Reading a nanobody's contacts with a phosphoesterase, one variant at a time

The target is a phosphoesterase from Bacillota, and its sequence is: MRIIVASDSHGHNEILDTIYDQHPEASLFLHCGDLCDDPRNYPNWLFVLGNNDFWGEFPNRRILSVGTHRLFMEHSHRCSFFHREDDLVRLAKGHACDIVCFGHTHRSYIEKRKGVFLLNPGSTWMSRDGNPPSYAILDVDTSISAQIVFLDQ
The binder is a nanobody, numbered sequentially along the chain, and it starts as: QVQLQESGGGLVQAGGSLRLSCTASGRLFSKSTMGWFRQAPGKDREFVAAITWSGDVTDNAGSVKGRFTISRDNAKNTVYLQMNSLKPEDTAVYYCAASRGRSWDYEEYVDYWGQGTQVTVSS

The two are predicted to dock like this:
Amino acid sequence: MRIIVASDSHGHNEILDTIYDQHPEASLFLHCGDLCDDPRNYPNWLFVLGNNDFWGEFPNRRILSVGTHRLFMEHSHRCSFFHREDDLVRLAKGHACDIVCFGHTHRSYIEKRKGVFLLNPGSTWMSRDGNPPSYAILDVDTSISAQIVFLDQ
Amino acid sequence: QVQLQESGGGLVQAGGSLRLSCTASGRLFSKSTMGWFRQAPGKDREFVAAITWSGDVTDNAGSVKGRFTISRDNAKNTVYLQMNSLKPEDTAVYYCAASRGRSWDYEEYVDYWGQGTQVTVSS
Repeated sequence: MRIIVASDSHGHNEILDTIYDQHPEASLFLHCGDLCDDPRNYPNWLFVLGNNDFWGEFPNRRILSVGTHRLFMEHSHRCSFFHREDDLVRLAKGHACDIVCFGHTHRSYIEKRKGVFLLNPGSTWMSRDGNPPSYAILDVDTSISAQIVFLDQ
Repeated sequence: QVQLQESGGGLVQAGGSLRLSCTASGRLFSKSTMGWFRQAPGKDREFVAAITWSGDVTDNAGSVKGRFTISRDNAKNTVYLQMNSLKPEDTAVYYCAASRGRSWDYEEYVDYWGQGTQVTVSS
């Protein structure tokens, strides 16, 4: 199963339609927050609340059953700056989740930590890690894998 | 044309269980999301659960998480809602829903509604 994960588009949201059109194989489209627009304009994406989201109704987090796995999605703006990933692992385990999708930092990130697969797709608008803007492809089968897709040419 | 028919509602004691079924007549799109909403008297209709066409992804509202399980049998064009540990607060009319889109967050994404089935949980 393929899931597309984006985040932190900050009102530059035409890219979400472009990504959707490029992935007819994907079963699910997740956005980890800071859409900065009304989510009702994006009927193919699932959202969580980012710290700059003021337009519309967003859940603070999502917990999805994905095959035999469970996925936790939260923007992470309320996590500790220095312990963000440990905070996310703790929250995920508290909800029996083994996958975490998060945003906020504008830095793409893939790590398995204490049995939890952590994924930040980066920002589709502005990266803070010296790389181009990005999103991610998350493949969930018996195992979990992800790849970062850079948007600049 | 798609029509959705719910069944399995009724009266049940608190702590009991009930299984709702929703059978689609006509053709469903292969990538249609199916789900359940509910409406208690005097309240707005609220999301309960959703399942993707493949059955691989499910979502539940926080108020029913751990108690309700959504599943589907695509050979029968049927979606089920297994409701365990029922509470009086679960009393509502339950509506089956189908959407061609990939999101289930808003009622305006729903393309097809069932007529509803009453669930009543007595204390």
Every structure and every effect described here is computed, and none has been tested at the bench.

Q: The first variant carries the substitution G101R. In the starting design, G101 sits in CDR3 and only grazes the target's N44. What does arginine do there?

A: The predicted effect is strongly positive, so this variant becomes the running best and R101 is carried forward. The new side chain lies against the target's P43. A likely reason is reach: glycine has no side chain, while arginine has a long one that can cover the proline.

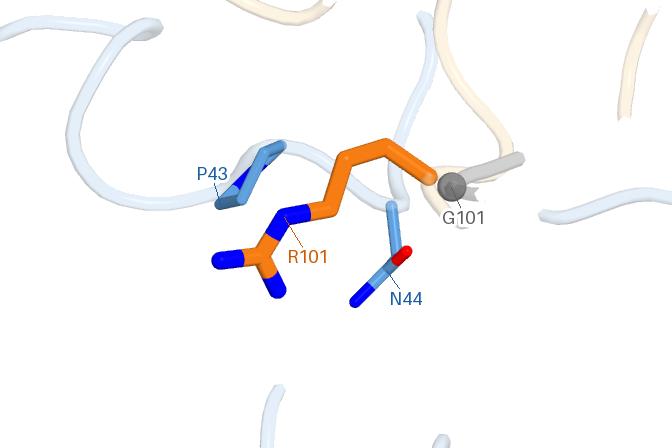
Close-up of G101R, with the old side chain in gray, the new one in orange and the target's P43 and N44 in blue. Throughout, dashed lines are the polar contacts of just the one model drawn; a bond that most other predictions lack is treated as absent in the text.

Q: Next come D56K, D59S and R102E together. D56 in CDR2 rests on the target's M1 and pairs backbone to backbone with G67, and D59 lies against L64. R102 in CDR3 covers Y20 and N44, its side chain hydrogen-bonds to the backbone of A26, and its own backbone bonds to N44. What follows?

A: The predicted effect is strongly negative, and the running best stays as it was. The model finds no placement it trusts, so there are no new contacts to read. Two of the substitutions reverse a charge, which may be part of the trouble, but the three can't be separated.

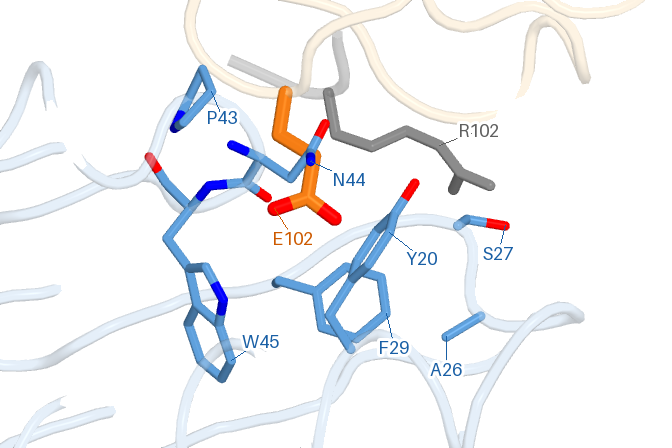
Close-up of R102E, laid onto the earlier design's pose, near the target's Y20, A26, F29 and N44.

Q: What if D59I, R102H and Y109F are combined? D59 and R102 have the contacts just described. Y109, also in CDR3, lies on the target's R40 and P43, and its side chain hydrogen-bonds to the backbone of P39.

A: Again the model settles on no reliable pose, and the predicted effect is strongly negative. The running best keeps D59, R102 and Y109. Phenylalanine lacks tyrosine's hydroxyl and isoleucine lacks aspartate's charge, so lost polar contacts are a possible cause, shared among three changes.

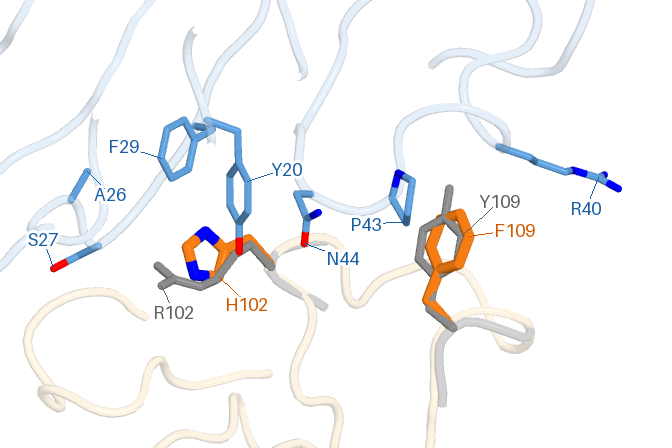
Close-up of R102H and Y109F near the target's Y20, A26, R40, P43 and N44.

Q: How does R102H fare alone, replacing the arginine that touches Y20, A26 and N44?

A: Strongly negative is the predicted effect, so R102 stays. Yet H102 still covers Y20 and N44, adds F29 and a hydrogen bond to Y20, and keeps the backbone bond to N44. Elsewhere the binder's D59 gains a salt bridge with R62, K65 settles on I63, and Y109 bonds to the backbone of R40. What goes missing is the side-chain bond to A26. Histidine is shorter and usually less charged than arginine, which may matter, though the contacts alone don't account for so large a drop.

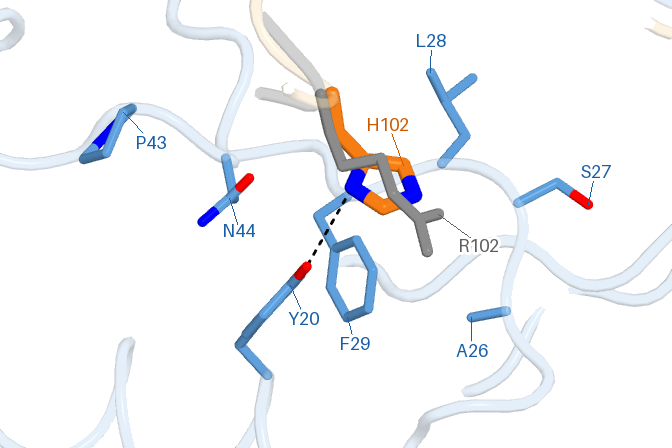
Close-up of R102H near the target's Y20, A26, F29 and N44.

Q: Now R101L, D105E and Y109V are made together. R101 covers P43, D105 in CDR3 forms a salt bridge with the target's R62, and Y109 touches P39, R40 and P43. What is the result?

A: This variant has a strongly negative predicted effect and is set aside. No dependable pose emerges. Valine can't make tyrosine's side-chain hydrogen bond, which is one possible factor, but the blame can't be divided.

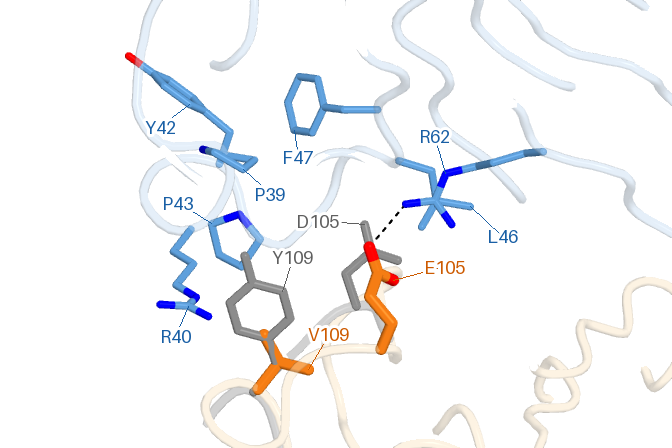
Close-up of D105E and Y109V near the target's P39, R40, P43 and R62.

Q: What do L28I, S103G and E108S do as a set? The binder's L28, in CDR1, has no lasting contact with the target. S103 pairs backbone to backbone with P43 and also lies against it, while E108 forms a salt bridge with R40.

A: The predicted effect is strongly negative, leaving the running best unchanged. G103 keeps the backbone pairing with P43 but loses the side-chain contact, S108 merely brushes R40, and I28 remains without a lasting contact. Lost charge pairing at R40 is a tempting reason, but the set doesn't show which substitution matters.

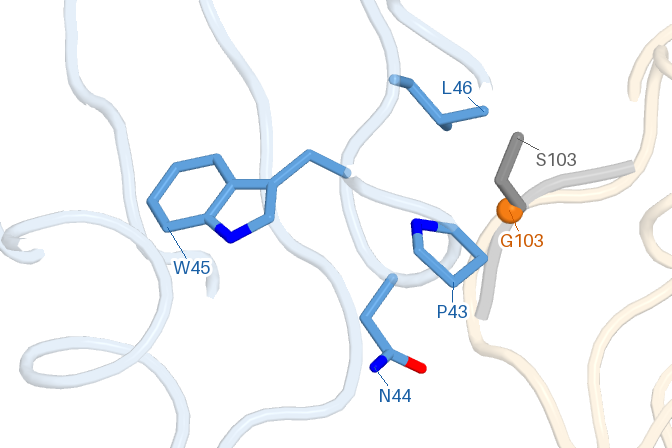
Close-up of S103G near the target's P43, N44, W45 and L46.

Q: Consider R101G, Y106W and Y109N. R101 covers P43. Y106 in CDR3 lies on P39 and R40, with its side chain hydrogen-bonded to the backbone of E57. Y109 touches P39, R40 and P43. How does the variant compare?

A: The model can't place it with confidence, and the predicted effect is strongly negative. The running best keeps all three residues. R101G undoes the earlier gain at that position, which probably contributes, while the shares of the other two remain unknown.

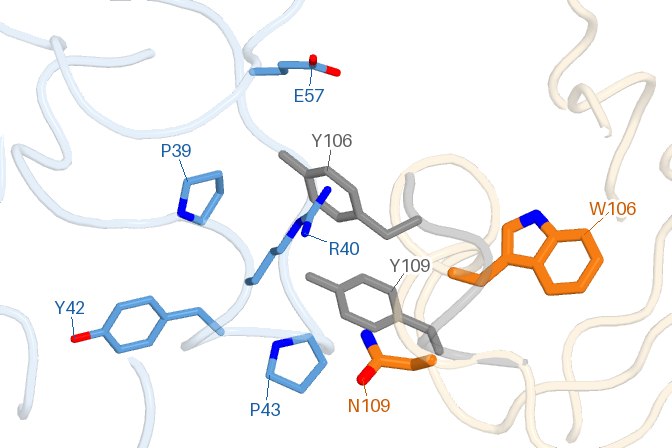
Close-up of Y106W and Y109N, laid onto the earlier design's pose, near the target's P39, R40, P43 and E57.

Q: What happens with D59I, R101I and S103M, three greasy residues in place of polar ones? The old residues touch L64 (D59) and P43 (R101 and S103), the last also through backbone pairing.

A: A strongly negative predicted effect, with no trustworthy pose, so nothing is carried forward. The loss of two charged side chains may weaken the fit, though this set can't show which change does the damage.

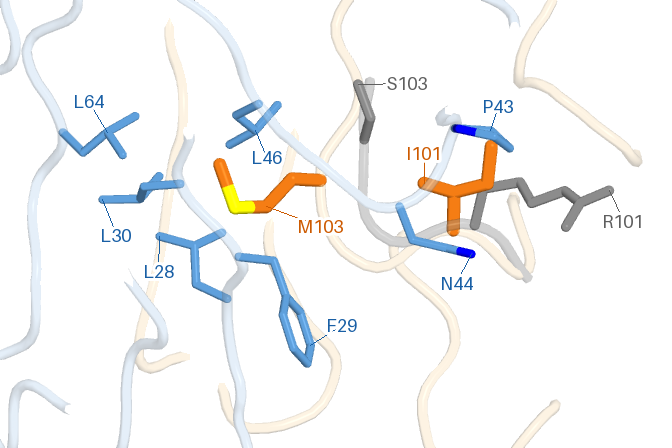
Close-up of R101I and S103M, laid onto the earlier design's pose, near the target's P43, N44, L46 and L64.

Q: What does E108S do alone, where the glutamate forms a salt bridge with the target's R40?

A: The predicted effect is neutral, and the running best keeps E108. S108 has no lasting contact with the target, and S103 no longer lies against P43. The salt bridge with R40 therefore seems to add little, perhaps because an exposed charge pair gains little over water.

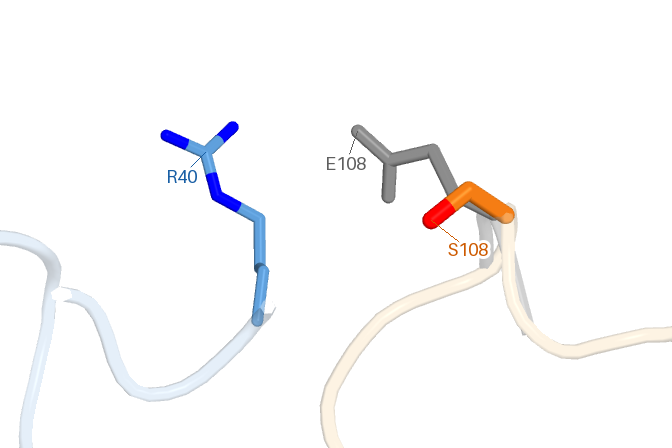
Close-up of E108S near the target's R40.

Q: Take V57Y, R101L and Y109F. V57 in CDR2 nestles against the target's M1, L28, L64 and V66. R101 covers P43, and Y109 touches P39, R40 and P43. What is the outcome?

A: The predicted effect is strongly negative, the pose is unreliable, and the substitutions are dropped. Tyrosine is much larger than valine and may crowd the patch around V57, but the other two changes could be just as responsible.

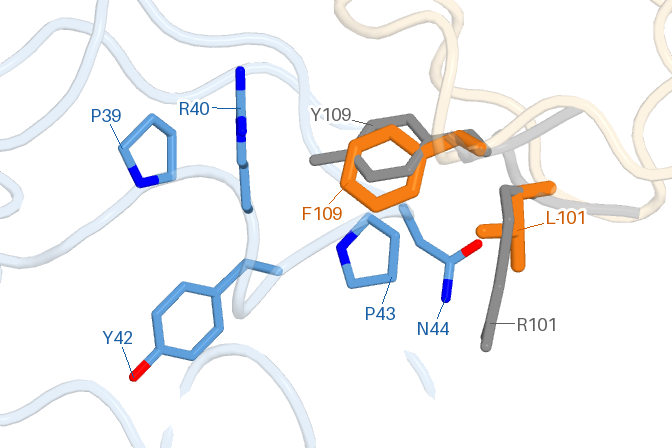
Close-up of R101L and Y109F, laid onto the earlier design's pose, near the target's P39, R40, P43 and N44.

Q: Does glutamine serve at 102? R102Q alone replaces the arginine that touches Y20, A26 and N44.

A: It doesn't in the model: the predicted effect is strongly negative, and R102 remains. Q102 lies on L28 and N44, its side chain bonds to the backbone of F29, and its backbone pairs with P43. The side chain of S103 now bonds to the backbone of P43, and that of Y109 switches from the backbone of P39 to that of R40. Glutamine is polar but shorter and uncharged, which may be why it can't stand in for arginine.

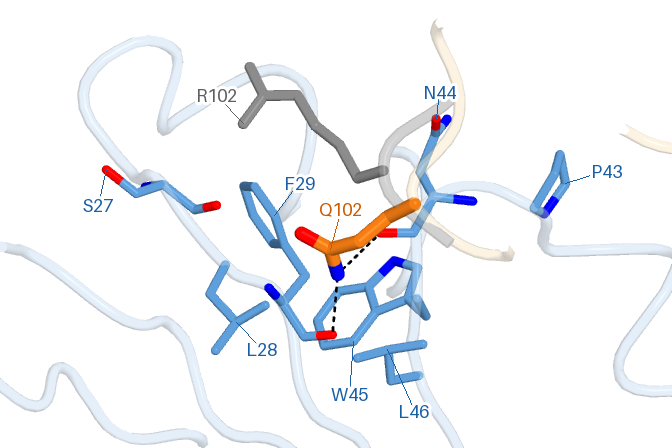
Close-up of R102Q near the target's L28, F29, P43 and N44.

Q: What of D56N, Y106W and Y109G together? D56 rests on M1 and pairs with the backbone of G67, Y106 touches P39, R40 and E57, and Y109 touches P39, R40 and P43.

A: No convincing pose appears, and the predicted effect is strongly negative. The running best stands. Glycine removes the whole tyrosine side chain at 109, a plausible loss, but its part can't be isolated.

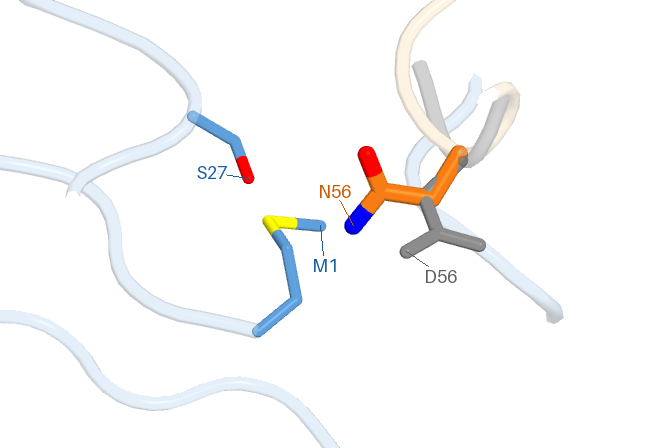
Close-up of D56N, laid onto the earlier design's pose, near the target's M1 and S27.

Q: And D56N with D59S and S103G? The old residues touch M1 and G67 (D56), L64 (D59) and P43 (S103).

A: Here the binder shifts on the target, and the predicted effect is strongly negative, so the three are discarded. N56 only skims M1, S59 skims I63 and G103 skims L46, while Y109 loses its bond to P39. Removing two negative charges may loosen the hold of CDR2, though the set doesn't prove it.

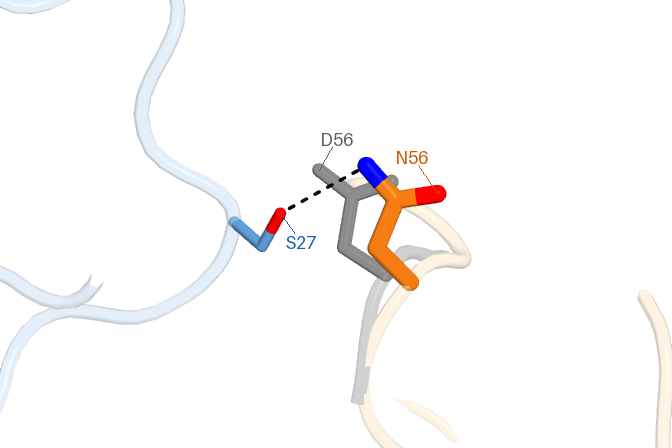
Close-up of D56N near the target's S27, with the old binder laid onto the new pose.

Q: Can glutamate replace aspartate in D105E, made alone, where D105 forms a salt bridge with R62?

A: The predicted effect is strongly negative, and D105 stays. E105 still forms the salt bridge, but Y106 no longer lies on P39, and Y109 trades its bond to the backbone of P39 for one to the backbone of R40. Glutamate's longer side chain may disturb the neighboring contacts even though the charge is the same.

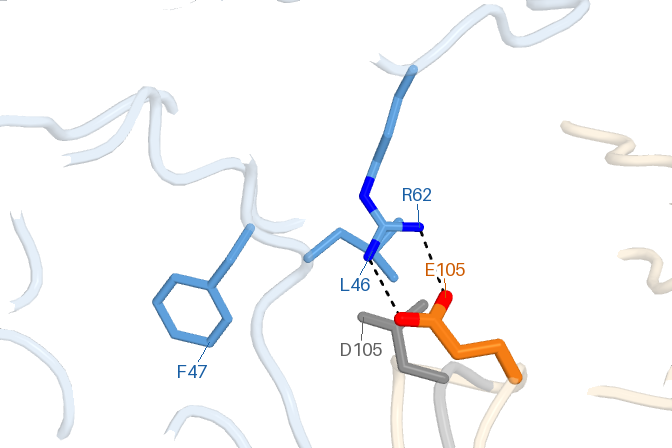
Close-up of D105E near the target's L46, F47 and R62.

Q: What comes of D59F, S103R and Y106T? D59 lies on L64, S103 pairs with P43 and lies against it, and Y106 covers P39 and R40 while bonding to the backbone of E57.

A: The model offers no firm pose, and the predicted effect is strongly negative. All three old residues are kept. Threonine is far smaller than tyrosine and has no ring to cover P39 and R40, one possible weakness among several.

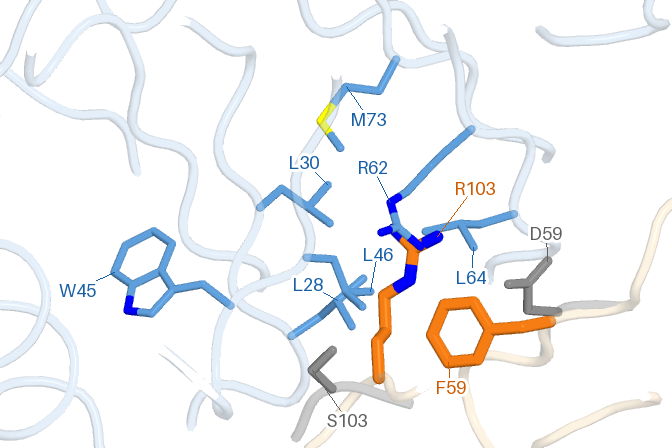
Close-up of D59F and S103R, laid onto the earlier design's pose, near the target's L28, L46, R62 and L64.

Q: How do R101N, R102K and Y109V perform together? R101 covers P43, R102 touches Y20, A26 and N44, and Y109 touches P39, R40 and P43.

A: The predicted effect is plainly negative, and the running best holds. N101 still lies on P43. K102 keeps arginine's contacts and adds F29, while V109 keeps only P43. D59 gains a salt bridge with R62, and S103 reaches N44. So much survives that the contacts don't clearly explain the result.

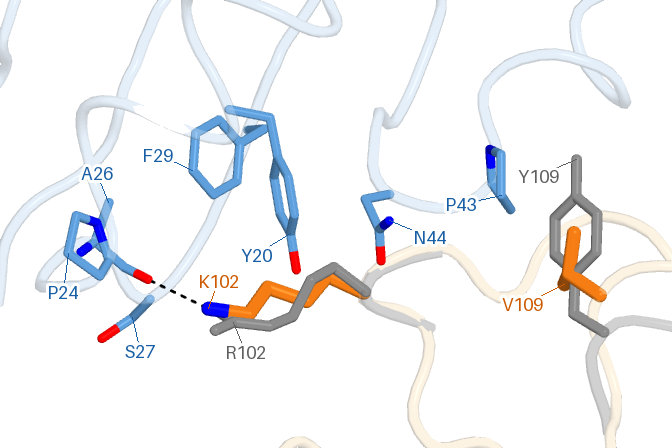
Close-up of R102K and Y109V near the target's Y20, A26, F29, P43 and N44.

Q: What does W104E do? W104 in CDR3 lies against the target's L28 and L46.

A: A strongly negative predicted effect follows, the model loses its confident pose, and W104 is retained. Glutamate puts a negative charge where a large aromatic ring met two leucines, a likely mismatch with a greasy surface.

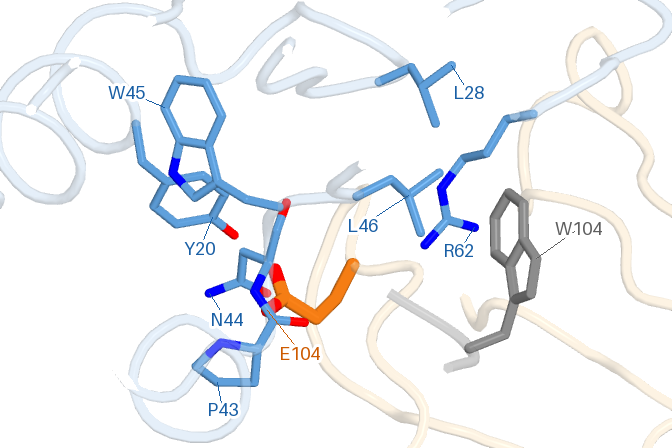
Close-up of W104E, laid onto the earlier design's pose, near the target's L28, L46 and R62.

Q: Finally, S103G, E108S and Y109D are combined. S103 pairs with the backbone of P43 and lies against it, E108 forms a salt bridge with R40, and Y109 touches P39, R40 and P43. Where does this lead?

A: The predicted effect is positive, and all three substitutions join R101 in the new running best. G103 keeps its backbone pairing with P43, S108 just brushes R40, and D109 lies on P43. D59 gains a salt bridge with R62, and R102 reaches F29. Aspartate may help by keeping a negative charge near R40 after E108 is gone, but Y109D isn't tested alone, so the credit stays shared.

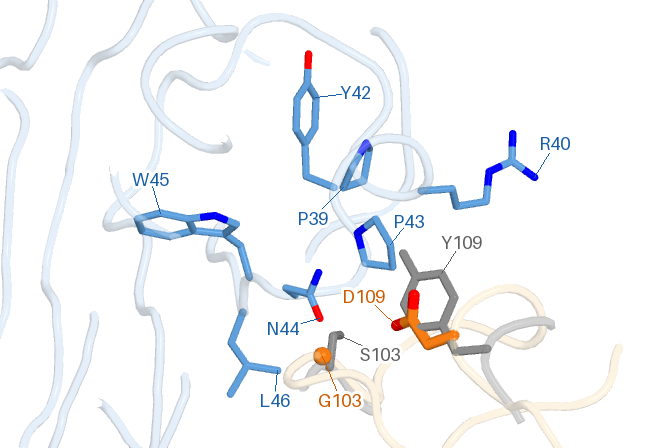
Close-up of S103G and Y109D near the target's P39, R40, P43 and L46.

The overall best design carries G101R, S103G, E108S and Y109D, and its predicted gain over the start is large: QVQLQESGGGLVQAGGSLRLSCTASGRLFSKSTMGWFRQAPGKDREFVAAITWSGDVTDNAGSVKGRFTISRDNAKNTVYLQMNSLKPEDTAVYYCAASRRRGWDYESDVDYWGQGTQVTVSS

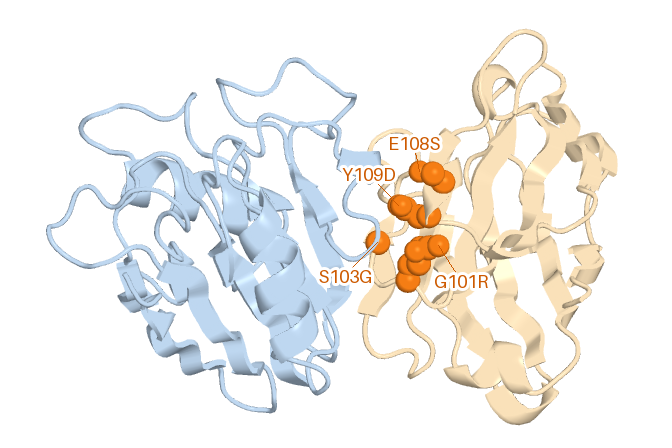
The whole final complex, with the target in pale blue, the binder in pale orange and the side chains that differ from the start as orange spheres.

What does this target want from a binder? The predictions favor a large aromatic residue at 104, against L28 and L46, and not an acid. They favor aspartate at 105 for the salt bridge with R62, since the longer glutamate fares badly even with that bridge intact. Arginine suits 102, where histidine and glutamine each fail alone, and it suits 101, where it replaces glycine with a large gain. Position 108 is forgiving: serine alone changes little.

Other lessons are less certain because the substitutions came in groups. At 103, glycine can keep the backbone pairing with P43, but it appears in both better and worse variants. At 109, aspartate belongs to the best design, while phenylalanine, valine, asparagine and glycine appear only in worse ones. In CDR2, it seems prudent to keep aspartate at 56 and 59 and the compact, greasy valine at 57, against M1, L28 and V66. Y106, which covers P39 and R40, also looks worth keeping. Above all, the predictions warn against judging by contacts alone: several variants keep or gain them and still fare worse.